The starting design was a 72-residue helical minibinder against a TlpA family protein disulfide reductase from Actinomycetes.

Target: MTSIDGQQISLPAAGKPTAVFFFSVGCGECVGGVRSLGEAAASAEDNGTDAQFLAVDMDPREPKETIEGFMEYVEAEHVPAAIDEGAVLSQRFDVAALSTLIIVDADGKVTFRATDPAADTIVAELEKAGA

Starting binder: SARRRRMNARERAFPEVMLALYQGLQRRGFERQAEELLEDYAEVMRELPLSAEELRRRGRAIFRRYGRYLRQ

Modelled complex:
Amino acid sequence: MTSIDGQQISLPAAGKPTAVFFFSVGCGECVGGVRSLGEAAASAEDNGTDAQFLAVDMDPREPKETIEGFMEYVEAEHVPAAIDEGAVLSQRFDVAALSTLIIVDADGKVTFRATDPAADTIVAELEKAGA
Amino acid sequence: SARRRRMNARERAFPEVMLALYQGLQRRGFERQAEELLEDYAEVMRELPLSAEELRRRGRAIFRRYGRYLRQ
């Protein structure tokens, strides 16, 4: 799949787990969860935790520039963002609600699913999943 | 500047992102903070045009101030 800035992204990721947060810009309550995802990604990089991070916008009508600005304002611009065109990822992983975080291990299995988890929870669950 | 004004992509995105933050505050019952956000938003809008870097800095400051109210 391809992020909004053209980065190629494999899900599942080869040899490591992925934390995926489902959001939209119009979901005001999603702000906290996207910030937590960004903090988890920064913590993982600092600590050498081998994991992939992805923010998935569930509203395909939201312009790429709006998503980009949102990610910058919440300080999560280091996390790739993608649009869930055709609800493919939402259907594949059975995600029905905004503010949902899942962790997908290297085999494609969902090992964790929560609403709006804190950054330290995200990192801990990634480690359990093989990071 | 009194010249013709065209909003860049960041300027077009800023109101939408601030609306999302405002609605989140209201839904959580933080009405005072939501009203304060509107004043911060209006100040930024009166200063346009701003460079992309300056608008990023202003948006980040707003999110640092109000985003803590949207944590679980």

The binder lay with helices 1 and 3 against the target. Its F14, V17 and F63 covered a patch formed by target V31, F70, Y73 and V74, while surrounding arginines paired with target glutamates. All structures and outcomes here were computed, with no experiment behind them. Each trial edited the best design so far, called the parent.

## Trial 1: Positions 9 and 63

The edits were A to P at position 9 and F to V at position 63. A9 had touched target E65, and F63 target V31, Y73 and V74. Together they were predicted to enhance affinity greatly, and became part of the parent.

P9 kept its contact, while V63 released V31, which binder L21 now met. A smaller side chain may have let the helices settle differently, though neither edit was tested alone here.

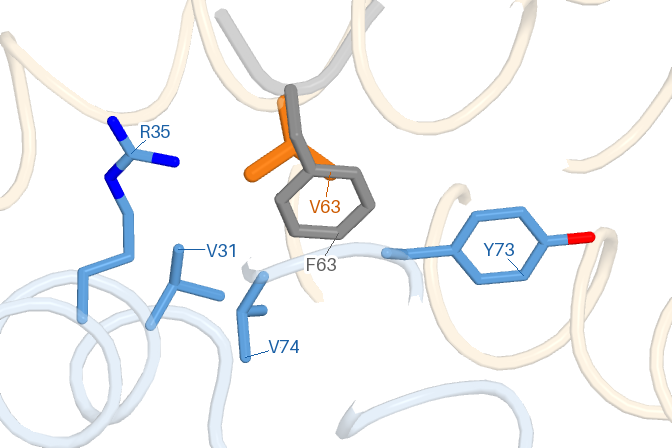
F to V at position 63, with the old side chain gray, the new one orange, and target V31, R35, Y73 and V74 blue. Dashes in these pictures mark polar contacts in a single prediction; the text follows the consensus of the predictions, so the two can differ.

## Trial 2: Position 21

L to K at position 21 replaced the helix 1 leucine resting on target V31. The mutant was expected to bind far less avidly than the parent and was dropped. No reliable pose emerged, perhaps because a charge is costly to bury against a nonpolar surface.

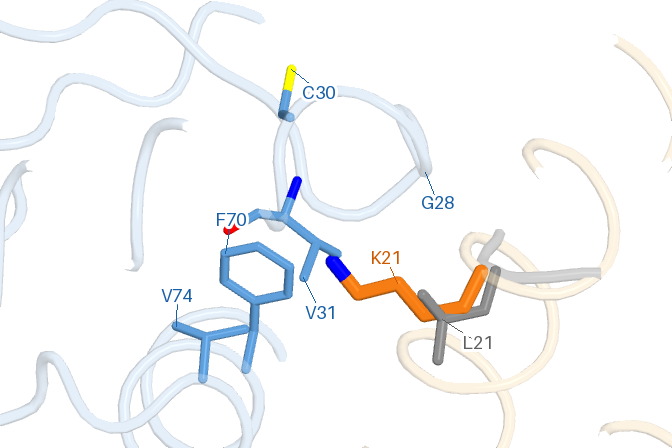
L to K at position 21, laid onto the parent's pose near target G28, C30, V31, F70 and V74.

## Trial 3: Position 68

R to E at position 68 reversed a helix 3 charge that had no lasting target contact. The edit raised predicted binding and was kept. The new glutamate formed a salt bridge with target R35, probably supplying attraction where arginine could not.

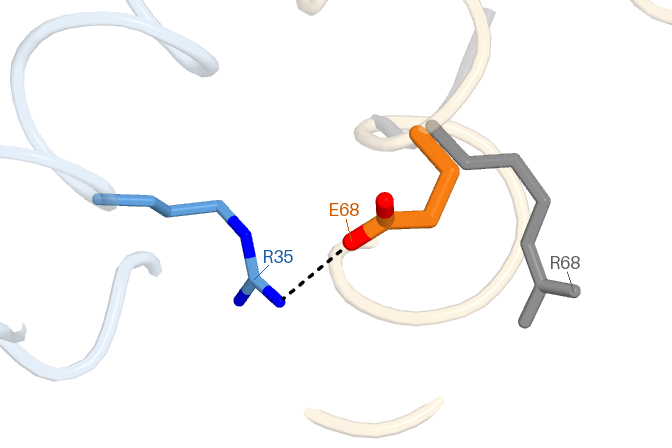
R to E at position 68, beside target R35.

## Trial 4: Positions 55 and 60

Helix 3 received L to M at position 55 and R to L at position 60. L55 had grazed target Y73. R60 had hydrogen-bonded to the backbone of target E72, packed against Y73 and E75, and paired with E77.

Modelled affinity fell sharply, and the parent stayed. The variant could not be placed with confidence. Leucine cannot make arginine's polar contacts, a plausible cause, though position 55 may have contributed.

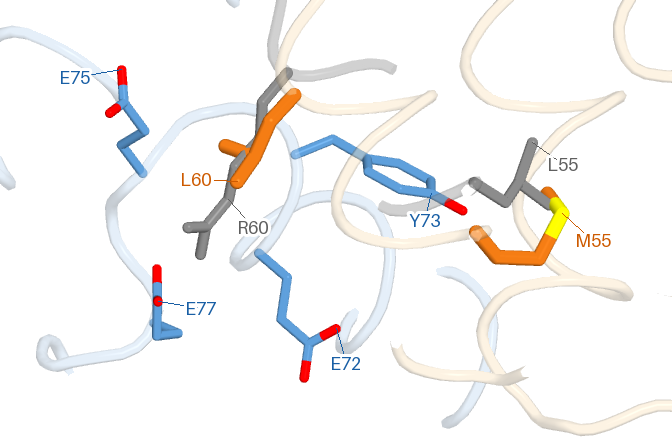
R to L at position 60 and L to M at position 55, with target E72, Y73, E75 and E77.

## Trial 5: Positions 12, 60 and 70

This trial combined R to I at position 12, R to M at position 60 and L to F at position 70. R12 had brushed target E65, R60 held the contacts just described, and L70 lay against target E29.

The mutant was predicted to bind much less avidly and was discarded. It had no dependable pose. Losing R60 was again a suspect, but was not isolated.

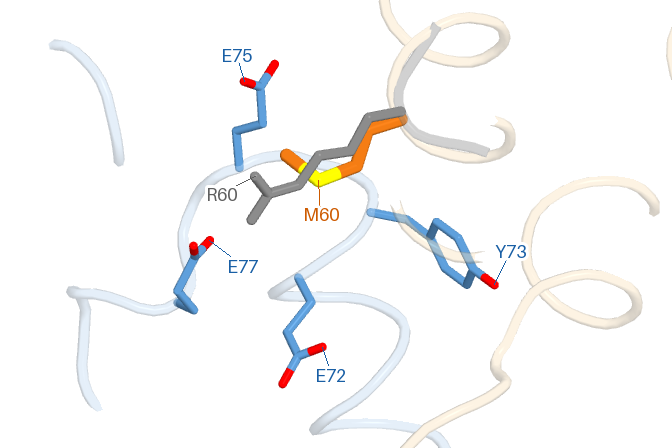
R to M at position 60, overlaid on the parent's pose with target E72, Y73, E75 and E77.

## Trial 6: Position 62

I to K at position 62 changed a helix 3 residue with no consistent target contact. It lowered computed binding steeply and was not kept. No convincing complex formed, which contacts do not explain; the isoleucine may support the binder's own fold.

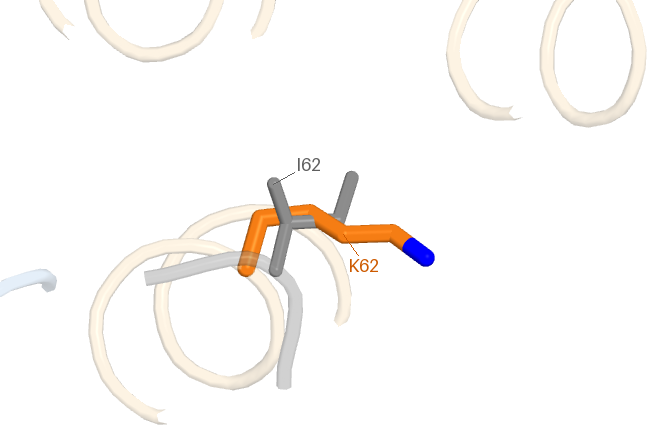
I to K at position 62 on the parent's pose, with no target residue close enough to draw.

## Trial 7: Positions 9 and 62

I to K at position 62 returned alongside P to A at position 9, where proline had touched target E65 and E68. The pair was strongly affinity-reducing in the prediction and was dropped. The pose was again uncertain. Since the lysine alone had done the same, this revealed little about position 9.

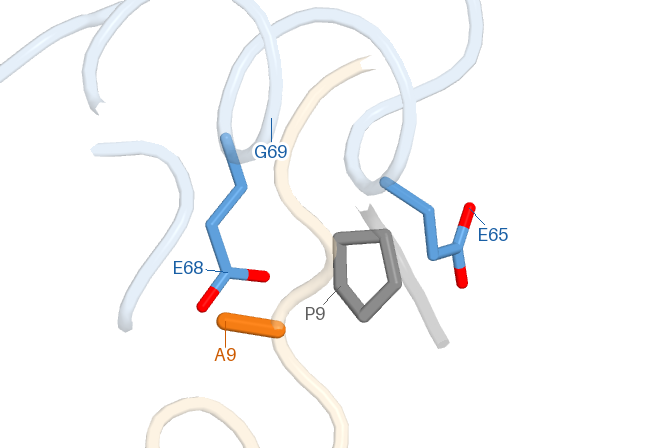
P to A at position 9, laid onto the parent's pose near target E65, E68 and G69.

## Trial 8: Positions 9, 60 and 64

The edits were P to N at position 9, R to K at position 60 and R to A at position 64. P9 had touched target E65 and E68, R60 had reached target E72, Y73, E75 and E77, and R64 had paired with E75.

The mutant was expected to bind far more weakly, so the parent stood. N9 still met E65. K60 kept the E77 bridge but lost the backbone hydrogen bond, A64 lost its bridge, and binder E68 parted from target R35. These losses probably added up.

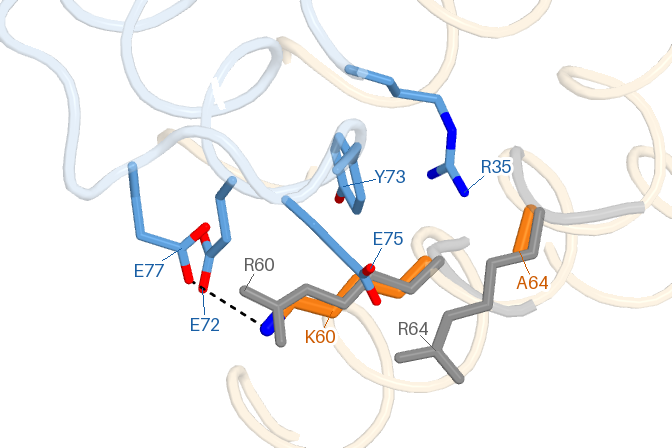
R to K at position 60 and R to A at position 64, with target R35, E72, Y73, E75 and E77.

## Trial 9: Position 16

E to Q at position 16 neutralized a helix 1 residue lying against target T66. It lowered predicted binding and was set aside. Glutamine only skimmed T66, so looser packing or the missing charge may have been responsible.

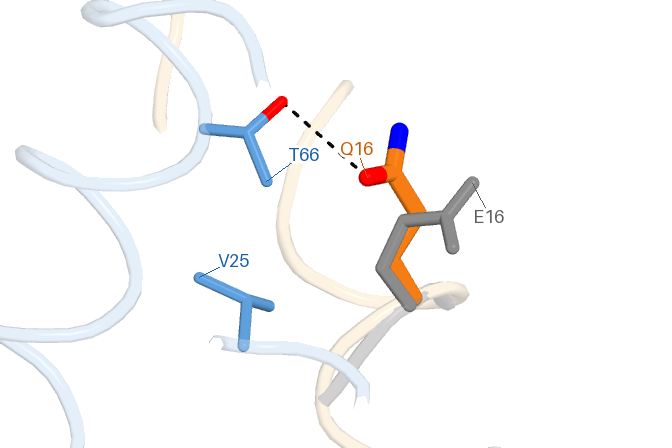
E to Q at position 16, with target V25 and T66.

## Trial 10: Positions 10 and 64

R to E at position 10 and R to E at position 64 replaced arginines paired with target E72 and E75, respectively. The change greatly reduced modelled affinity and was rejected. Each new glutamate sat near the former acidic partner, likely turning attraction into repulsion.

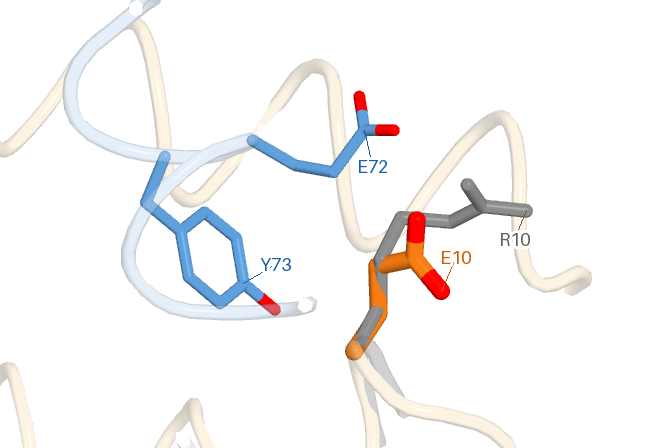
R to E at position 10, with target E72 and Y73.

## Trial 11: Position 15

P to R at position 15 altered a helix 1 site without a stable target contact. The mutant was expected to bind more avidly and became the parent.

Contacts did not explain this: R15 found no steady partner, binder R10 lost a backbone hydrogen bond to target Y73, and binder L21 left target V31. Removing a mid-helix proline may have steadied the helix, or positive charge may have suited the acidic target.

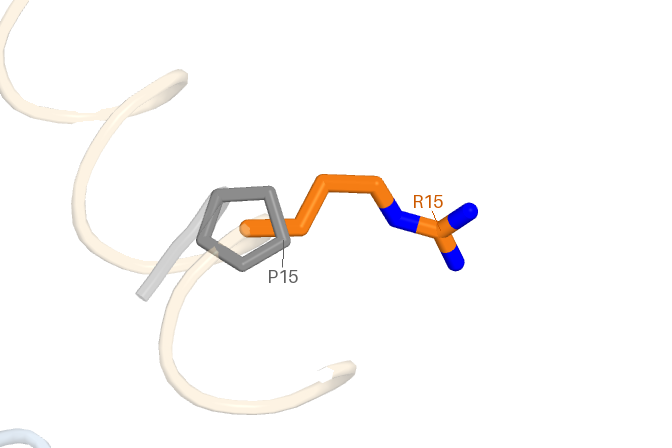
P to R at position 15, with no target residue near enough to show.

## Trial 12: Positions 45 and 59

M to F at position 45 came with G to A at position 59. M45, in helix 2, had no regular target contact, and G59 had grazed target Y73. The edits cut predicted binding heavily and were dropped. No trustworthy pose remained; either larger residue might have crowded the helices.

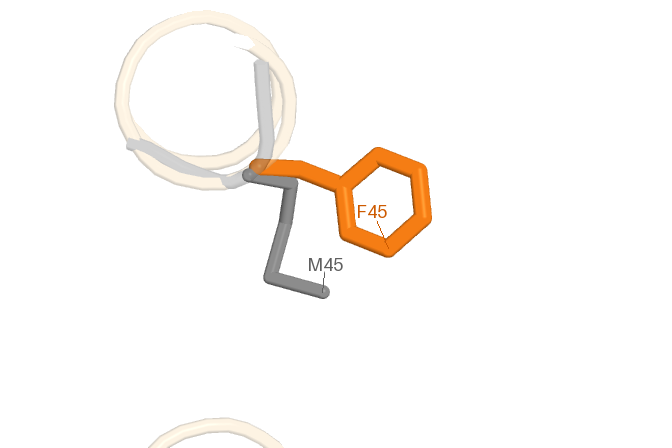
M to F at position 45 on the parent's pose, with no target residue within drawing range.

## Trial 13: Positions 27 and 64

R to M at position 27 and R to N at position 64 replaced the salt-bridge partners of target E29 and E75. Computed affinity dropped greatly, and the parent remained.

M27 hardly reached E29, although binder R28 now bridged to it, and N64 hydrogen-bonded to target R35 and E75. These contacts apparently could not replace the original charge pairs.

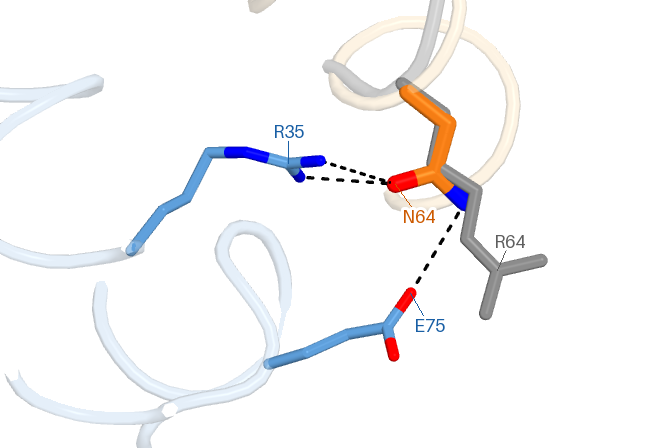
R to N at position 64, with target R35 and E75.

## Trial 14: Position 24

G to S at position 24 added a side chain where helix 1 lightly touched target E29. The mutant was predicted to bind less avidly and was not kept.

Serine met target G28 and E29 and hydrogen-bonded to the E29 backbone. Other contacts appeared too, but binder R28 and L70 stopped packing against E29. Even this small addition may have disturbed a close fit.

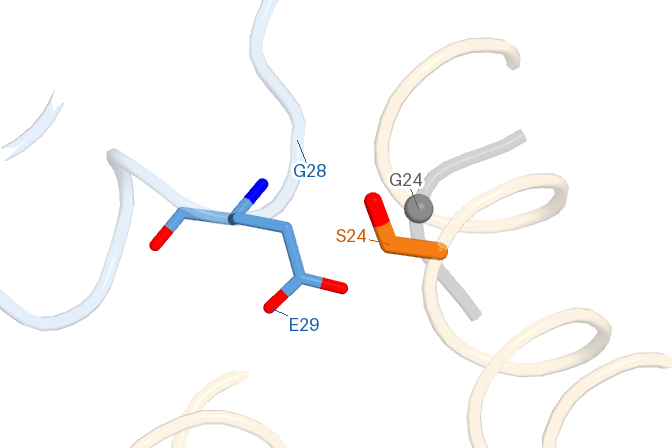
G to S at position 24, with target G28 and E29.

## Trial 15: Positions 9, 15 and 68

Three edits restored starting residues: P to A at position 9, R to P at position 15 and E to R at position 68. P9 had touched target E65, R15 had no fixed partner, and binder E68 had paired with target R35.

Predicted binding fell far below the parent's, and the edits were dropped. A9 still met E65, but the R35 bridge vanished, as did that between binder R27 and target E29. This agreed with trials 3 and 11 without isolating position 9.

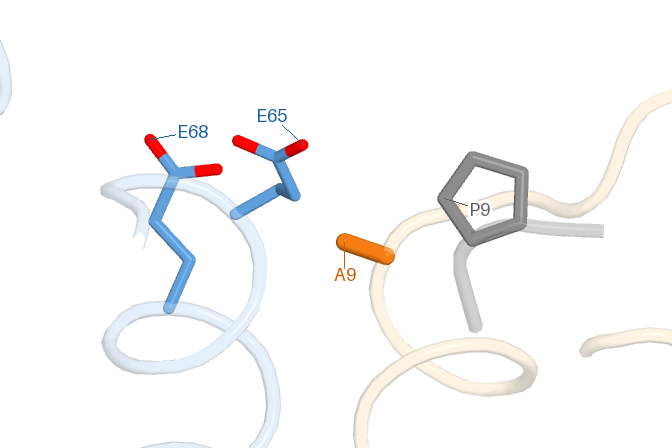
P to A at position 9, with the parent laid onto the new pose beside target E65 and E68.

## Trial 16: Positions 20, 67 and 70

The edits were A to G at position 20, G to R at position 67 and L to V at position 70. A20 had rested on target G26, G67 had brushed target V31, and L70 had touched target E29. The combination enhanced predicted affinity and was kept.

G20 made a backbone-to-backbone hydrogen bond with target G28, R67 paired with target E75 despite the like charge of target R35 nearby, and V70 met G28 and E29. Closer approach and the added bridge may both have helped.

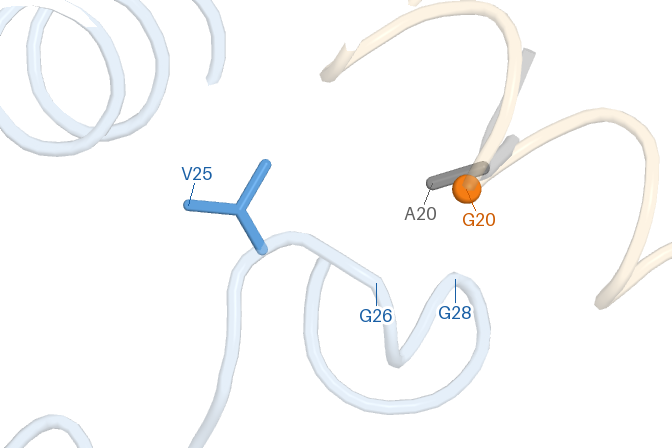
A to G at position 20, with target V25, G26 and G28.

## What the predictions favor

Trial 16 gave the best design, carrying the edits of trials 1, 3, 11 and 16. It had a confidently modelled interface and was predicted to bind far better than the start.

Final binder: SARRRRMNPRERAFREVMLGLYQGLQRRGFERQAEELLEDYAEVMRELPLSAEELRRRGRAIVRRYREYVRQ

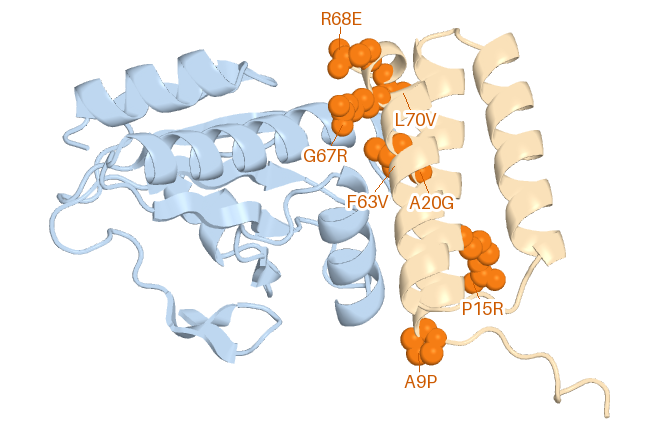
The final complex, with the target pale blue, the binder pale orange and side chains that differ from the start as orange spheres.

The predictions favor a nonpolar center, with binder F14, V17 and V63 covering target F70, Y73 and V74. Around it they favor matched charges: arginines at 27, 60, 64 and 67 facing target E29, E75 and E77, and glutamate at 68 toward target R35. Glycines at binder positions 20 and 24 appear to suit the approach to target G28 and E29. Glutamate is preferred to glutamine at 16, and arginine to proline at 15.

They argue against lysine at binder positions 21 and 62, acids facing target E72 and E75, and replacing R60 or R64, although those arginines were only ever changed alongside other residues.